The target is a bacterial protein of the Hsp20/alpha crystallin family: MDDMEDDKKYSIHRLRGVDDDMDFIFSNLFNTKFPILLHSEKRWHPPTDVLETDDEFIVVMDIANVKQDDIRLTYEAGILTVSGHRHEMKFSEKRHYHKMEIDFGPFERRIKVNTRIQDQAIKAGYENGFLIVRLKKDTSRSSRVTNIVIE

The starting design is a 94-residue minibinder: SEEAQFEFLMWFLRQLKKVIDKMQDDPNSPERKLYGLTPAQIEEIDENIQELMQAVQDSLDKGAMTLAEFQVYLRDYLKENPDFKNFIVEHLKQ

Here is the predicted structure of the unmutated complex.
Amino acid sequence: MDDMEDDKKYSIHRLRGVDDDMDFIFSNLFNTKFPILLHSEKRWHPPTDVLETDDEFIVVMDIANVKQDDIRLTYEAGILTVSGHRHEMKFSEKRHYHKMEIDFGPFERRIKVNTRIQDQAIKAGYENGFLIVRLKKDTSRSSRVTNIVIE
Amino acid sequence: SEEAQFEFLMWFLRQLKKVIDKMQDDPNSPERKLYGLTPAQIEEIDENIQELMQAVQDSLDKGAMTLAEFQVYLRDYLKENPDFKNFIVEHLKQ
């Protein structure tokens, strides 16, 4: 069959998948034709410890090299949400990577807090690349949405 | 924004590099079996990833290419490097 040169209208064959592969790559990377699986607004998952003392619920999150101004904390309906953005380190020199394991970009962790928290009794600190959030327990008050200042 | 898109592309290239690193670290890794690449192909794909990371970084740092220019560059690059193109396709299917 010489359908590739002379034939005009018959069946569309997928036997030349090269252009389809390129279209597949570009739609995934640049959102041109299909839902983008890799355009997530959550590109990495910071390691996080969640612990509780008699008086506090405590979250410790390893977010080294995240700027404090790029960290957002909210508490609503029993869920502490930590989100932010980690920018890639810049080097002026041309480089060749032998190993790449550190992730960059936007992140979000949502942490369920199974105890009542005192209104506006949430403190956060950021030191040595660790975010530490302390939530004081409450026996009688319902919580509202709270924007948390990071010190 | 174009900066956000280039940052995503850098993230994507890092994910590809992680796969290559696992194959280089362990000849019996699941990744080696999955992709079926020779050591020479793995090395060449690693260099392809390094070149693209540099191009993305230059665009972020110096504005070397607009996003539209990078898309043209990437298309031509993948045409000239079919093993790398196939590797990306297989990665995206996972």

The site has two faces. One is largely helical and hydrophobic, including target residues M22, F24, I25, F26, L29, F30 and L38; it meets binder helices 4 and 5 and the start of helix 1. The other is mostly loop, rich in charges, and includes target R43 and residues from H85 to F104; it meets binder helices 1 and 3. All structures and binding effects here come from prediction, with no laboratory measurement behind them. Mutations always refer to the binder, and each variant is built on and compared with the reference, the best design so far.

Provided K79L is present, the binder's predicted hold on the target stays the same. The helix 4 lysine only grazes target M22, whereas leucine rests against it. The pairing is suitably hydrophobic, but apparently too peripheral to matter, and the starting design remains the reference.

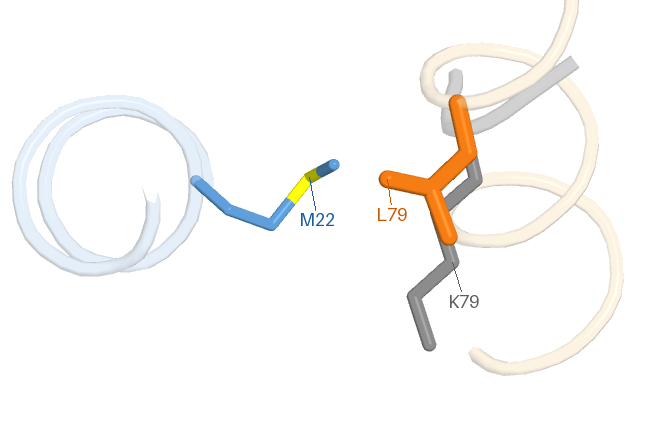
K79L beside target M22, with the old side chain in gray, the new one in orange and the target in blue. In every panel, a dashed line is a polar contact in that particular model; a bond that most other predictions lack is treated as absent in the text.

F8Y is probably indistinguishable from the reference in modelled binding. On helix 1, either ring lies against target L29, L38 and R43, so the added hydroxyl seems tolerated without being useful.

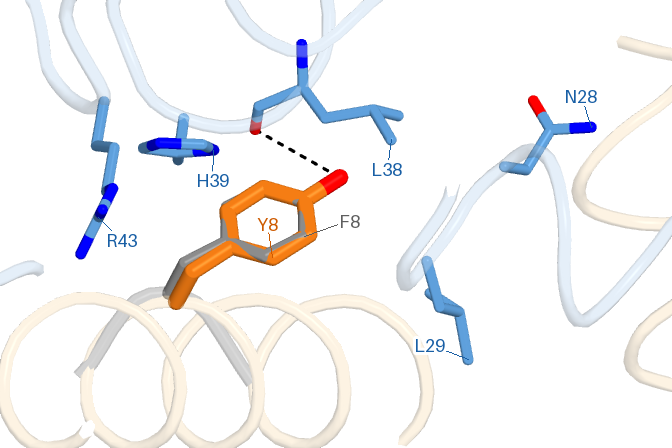
F8Y with target L29, L38 and R43.

After E7A+W11Q, the binder is predicted to bind more loosely. On helix 1, alanine gives up the hydrogen bond from E7 to target H87. Glutamine reaches target E88 and F104, but abandons tryptophan's contact with the side chain and backbone of target R43. Binder F8 also loses R43, and binder Q15 its hydrogen bond to target D103. Either mutation could be responsible.

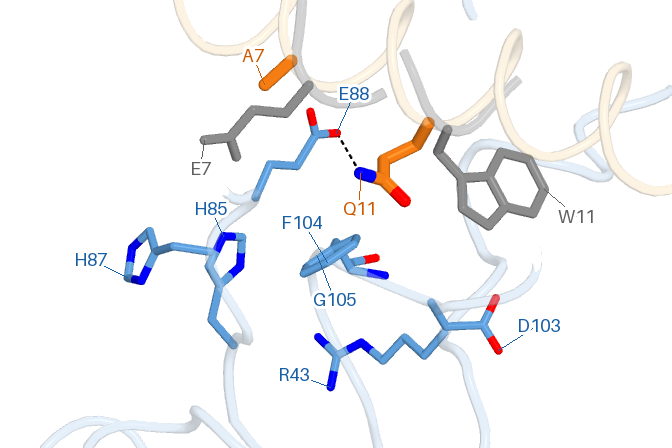
E7A+W11Q with target R43, H87, E88 and F104.

Variant F8Y+W11Y behaves in the prediction as an equivalent of the reference. Binder Y11 keeps a ring against target R43, though the backbone hydrogen bond goes, as do the links from binder position 8 to target L38 and from binder Q15 to target D103. This suggests that the ring matters more than those hydrogen bonds.

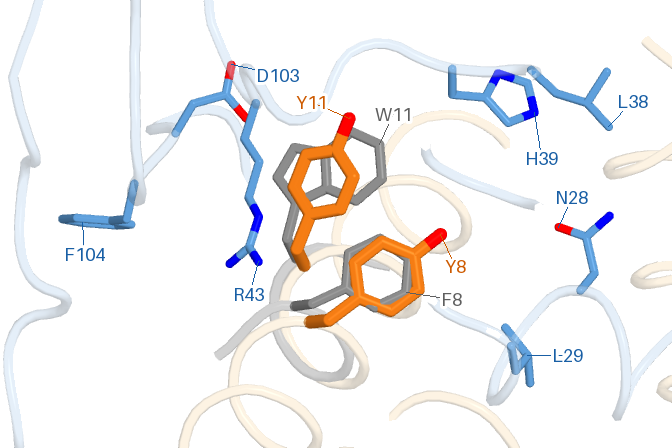
F8Y+W11Y with target L29, L38 and R43.

With M53I present, the binder's hold is expected to tighten. Both side chains on helix 3 touch target Y97 and M100, so the contacts alone do not explain the gain. Isoleucine is branched and less flexible, and may fill this hydrophobic spot with less loss of freedom. M53I joins the reference.

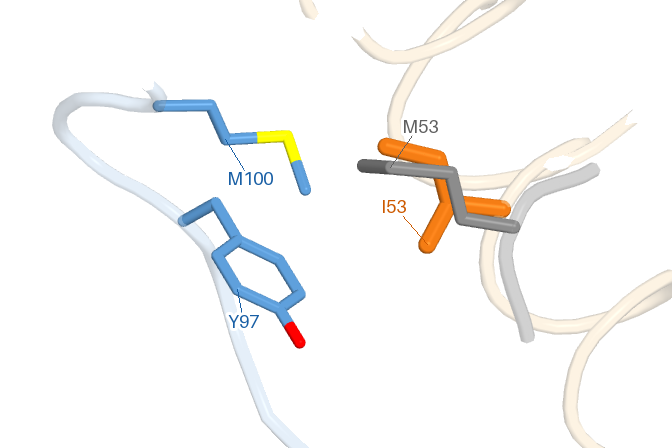
M53I with target Y97 and M100.

A4H+I53M is probably looser than the reference, by prediction. On helix 1, alanine just reaches target R43, while histidine finds no stable partner. The restored methionine touches target M100 but not Y97. Binder E7 also loses a hydrogen bond to target H85, and binder F8 loses target L38. Undoing the previous gain plausibly contributes, leaving the effect of A4H uncertain.

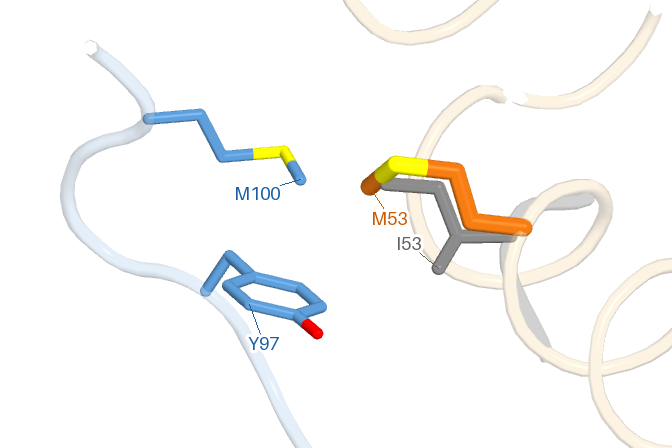
I53M with target Y97 and M100.

After D25E+Q71M, the model suggests binding as before. The longer acid on helix 1 preserves the salt bridge to target K99, and methionine on helix 4 covers target F26 and F30 as glutamine does. Contacts appear elsewhere, including a salt bridge from binder D61 to target R95, but bring no net benefit.

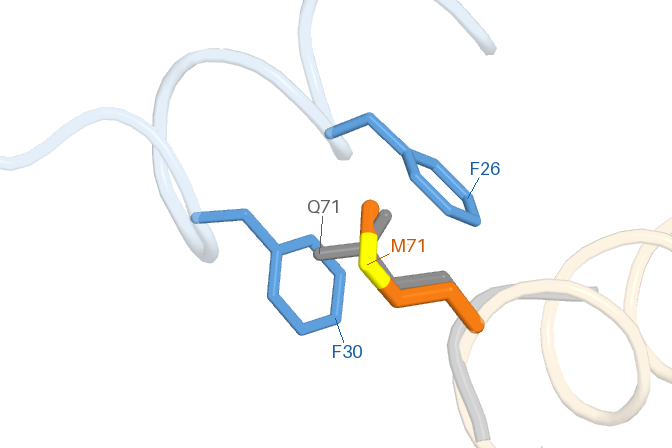
Q71M with target F26 and F30.

Variant V89M is computed to match the reference. Methionine on helix 5 meets the same target residues as valine, D21, F24 and I25, while binder K93 loses touch with target F24. There seems to be room for a longer side chain, but no reward.

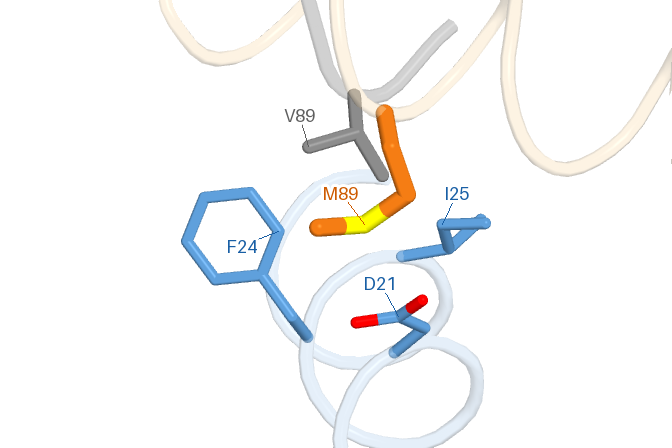
V89M with target D21, F24 and I25.

Given W11Y+K93R, the predicted hold is unchanged. Tyrosine again lies against target R43 without the backbone hydrogen bond. Arginine on helix 5 stays against target F24 and adds a salt bridge to target D21. These changes may offset each other, or both may be minor. The reference still carries only M53I.

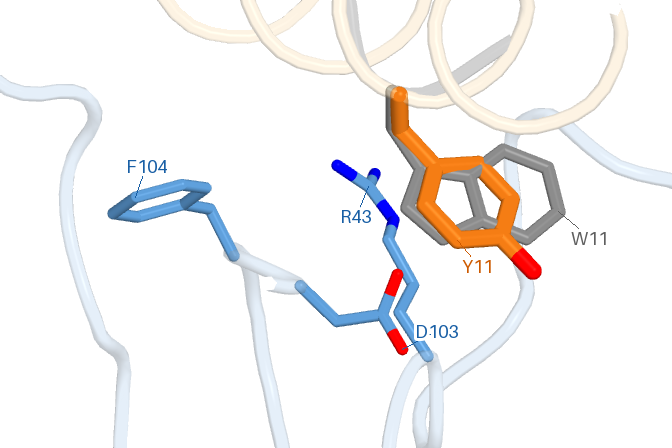
W11Y with target R43, D103 and F104.

E7P+D21L is expected to be far looser than the reference. Proline removes the hydrogen bond from binder E7 to target H85 and may distort helix 1. Leucine touches target Y97 through M100, but cannot replace the aspartate's hydrogen bond to the M100 backbone. Binder W11 and Q15 also lose target R43 and D103, respectively. The helix seems to sit less well, though the cost cannot be divided between the mutations.

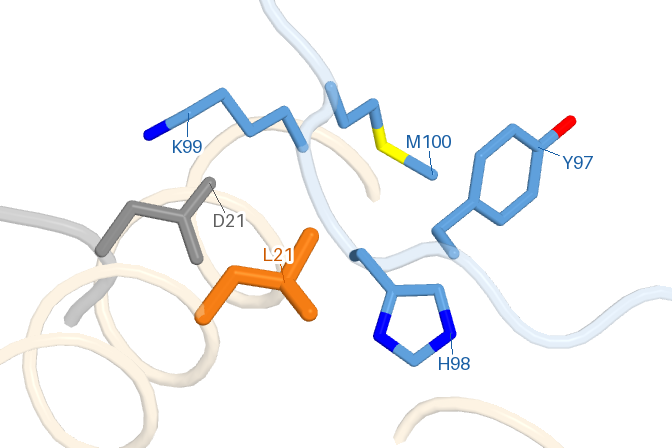
D21L with target Y97, H98, K99 and M100.

After Q57L+D61E, the binder is predicted to bind more tightly. On helix 3, glutamine's hydrogen bonds to target R95 and Y97 give way to leucine lying against R95. Where aspartate hardly reaches target K90 and R95, the longer glutamate contacts K90 and forms a salt bridge with R95. Binder Q54 also gains target K94. The pair plausibly suits arginine's nonpolar stem and charged tip, but neither mutation is tested alone. Both join M53I in the reference.

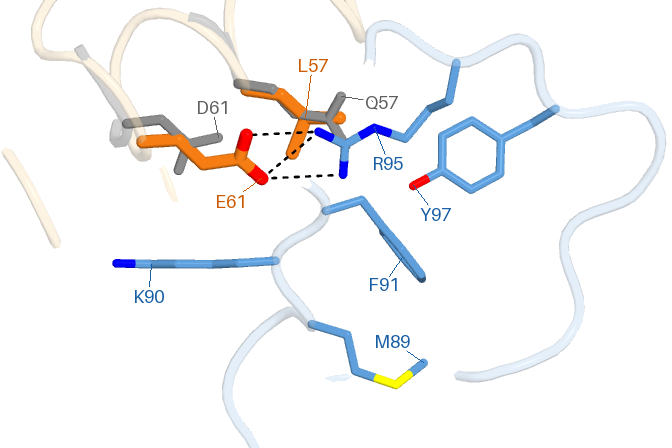
Q57L+D61E with target K90, R95 and Y97.

Variant K18I behaves as a weaker binder in the model. The helix 1 lysine lies along target E101 and forms a salt bridge with target D103; isoleucine merely brushes target M100. The hydrogen bonds of binder W11 and Q15 disappear too. This acidic patch appears to need a long, positive partner.

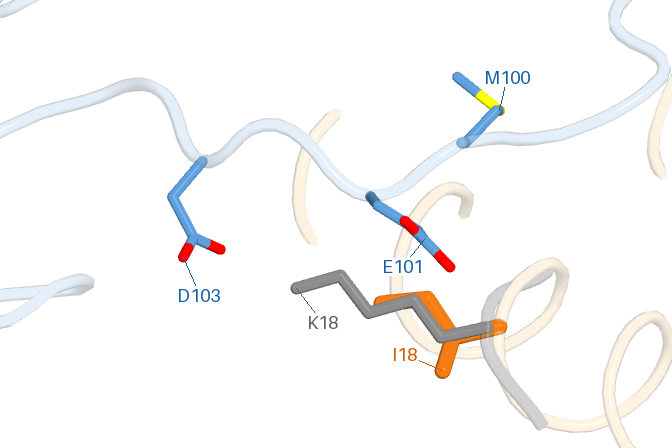
K18I with target M100, E101 and D103.

With F8Y present on the updated reference, the hold is again expected to stay level. The ring keeps target L29, L38 and R43. New contacts from binder A4 to target H39 and binder K85 to target I25 make no evident difference.

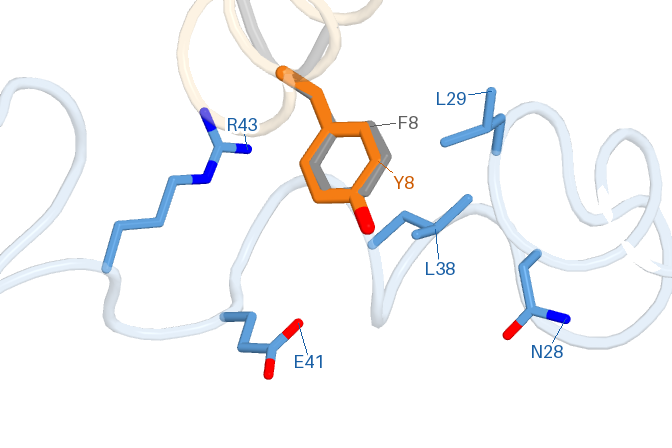
F8Y with target L29, L38, E41 and R43.

R14N is probably looser than the reference in computed binding. Arginine on helix 1 forms a salt bridge with target E88, hydrogen-bonds to the backbone of target I102 and lies against target M100 and F104. The short, neutral asparagine keeps only the nonpolar contacts, and binder W11 and Q15 lose their hydrogen bonds. Charge and reach both seem valuable here.

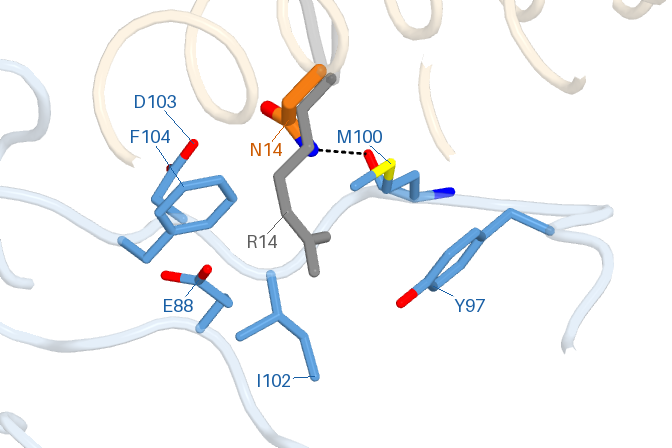
R14N with target E88, M100, I102 and F104.

After W11R+Q71V, the prediction is looser binding. Arginine leaves target R43 for target F104 and G105, perhaps repelled by the like charge. Binder F8 loses target L38 and R43, and binder E7 loses target H87. Valine retains target F26 and F30, which points suspicion toward position 11 without isolating it.

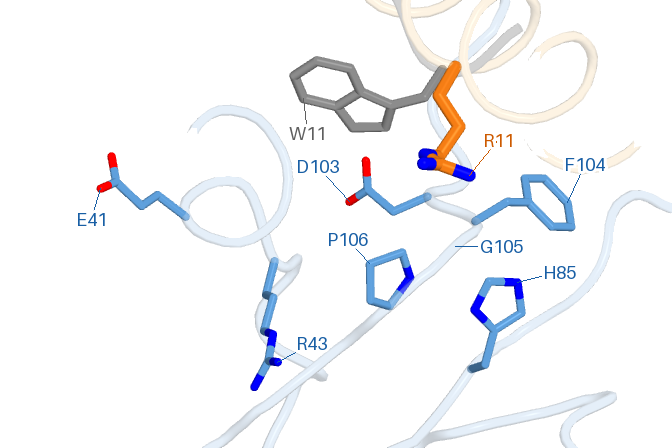
W11R with target R43, F104 and G105.

Variant D25H+L92V is modelled as equivalent to the reference. Histidine gives up the salt bridge to target K99, and the smaller valine on helix 5 keeps target F24 and N28 but loses I25. Binder K17 regains contact with target Y97. Neither lost interaction appears essential, and the reference stands.

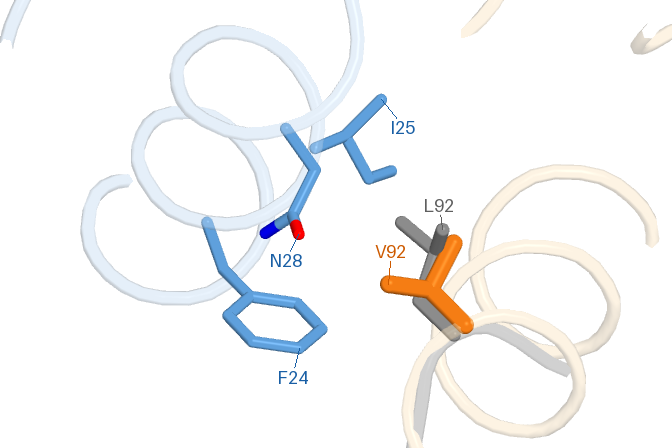
L92V with target F24, I25 and N28.

The best design overall carries M53I+Q57L+D61E, all on helix 3. It is predicted to bind far better than the start, with a confidently modelled interface: SEEAQFEFLMWFLRQLKKVIDKMQDDPNSPERKLYGLTPAQIEEIDENIQELIQAVLDSLEKGAMTLAEFQVYLRDYLKENPDFKNFIVEHLKQ

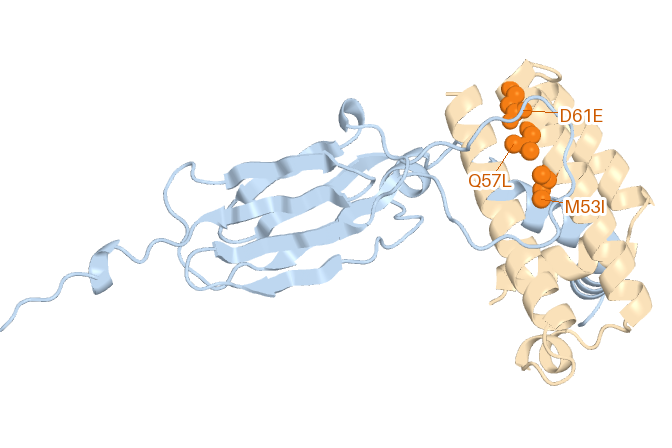
The final complex, with the target in pale blue, the binder in pale orange and side chains that differ from the start as orange spheres.

For this target, the predictions favor a close fit to the loop face. On binder helix 3, that means isoleucine at 53 against target Y97 and M100, and leucine at 57 together with glutamate at 61 around target R95. On helix 1, they favor long, positive side chains at 14 and 18, facing target E88 and D103, and aromatic rings at 8 and 11 beside target R43. Binder E7 and D21 are worth keeping as hydrogen-bond partners, although that evidence comes only from paired mutations.

On the helical face, binder L9, F12, L67, L74, L78 and I88 supply hydrophobic cover that no variant tests, while the substitutions at 79, 89, 92 and 93 bring no predicted gain. The predictions argue against removing the charge at 14 or 18 and, less directly, against a nonaromatic residue at 11, proline at 7 or a hydrophobic replacement for binder D21.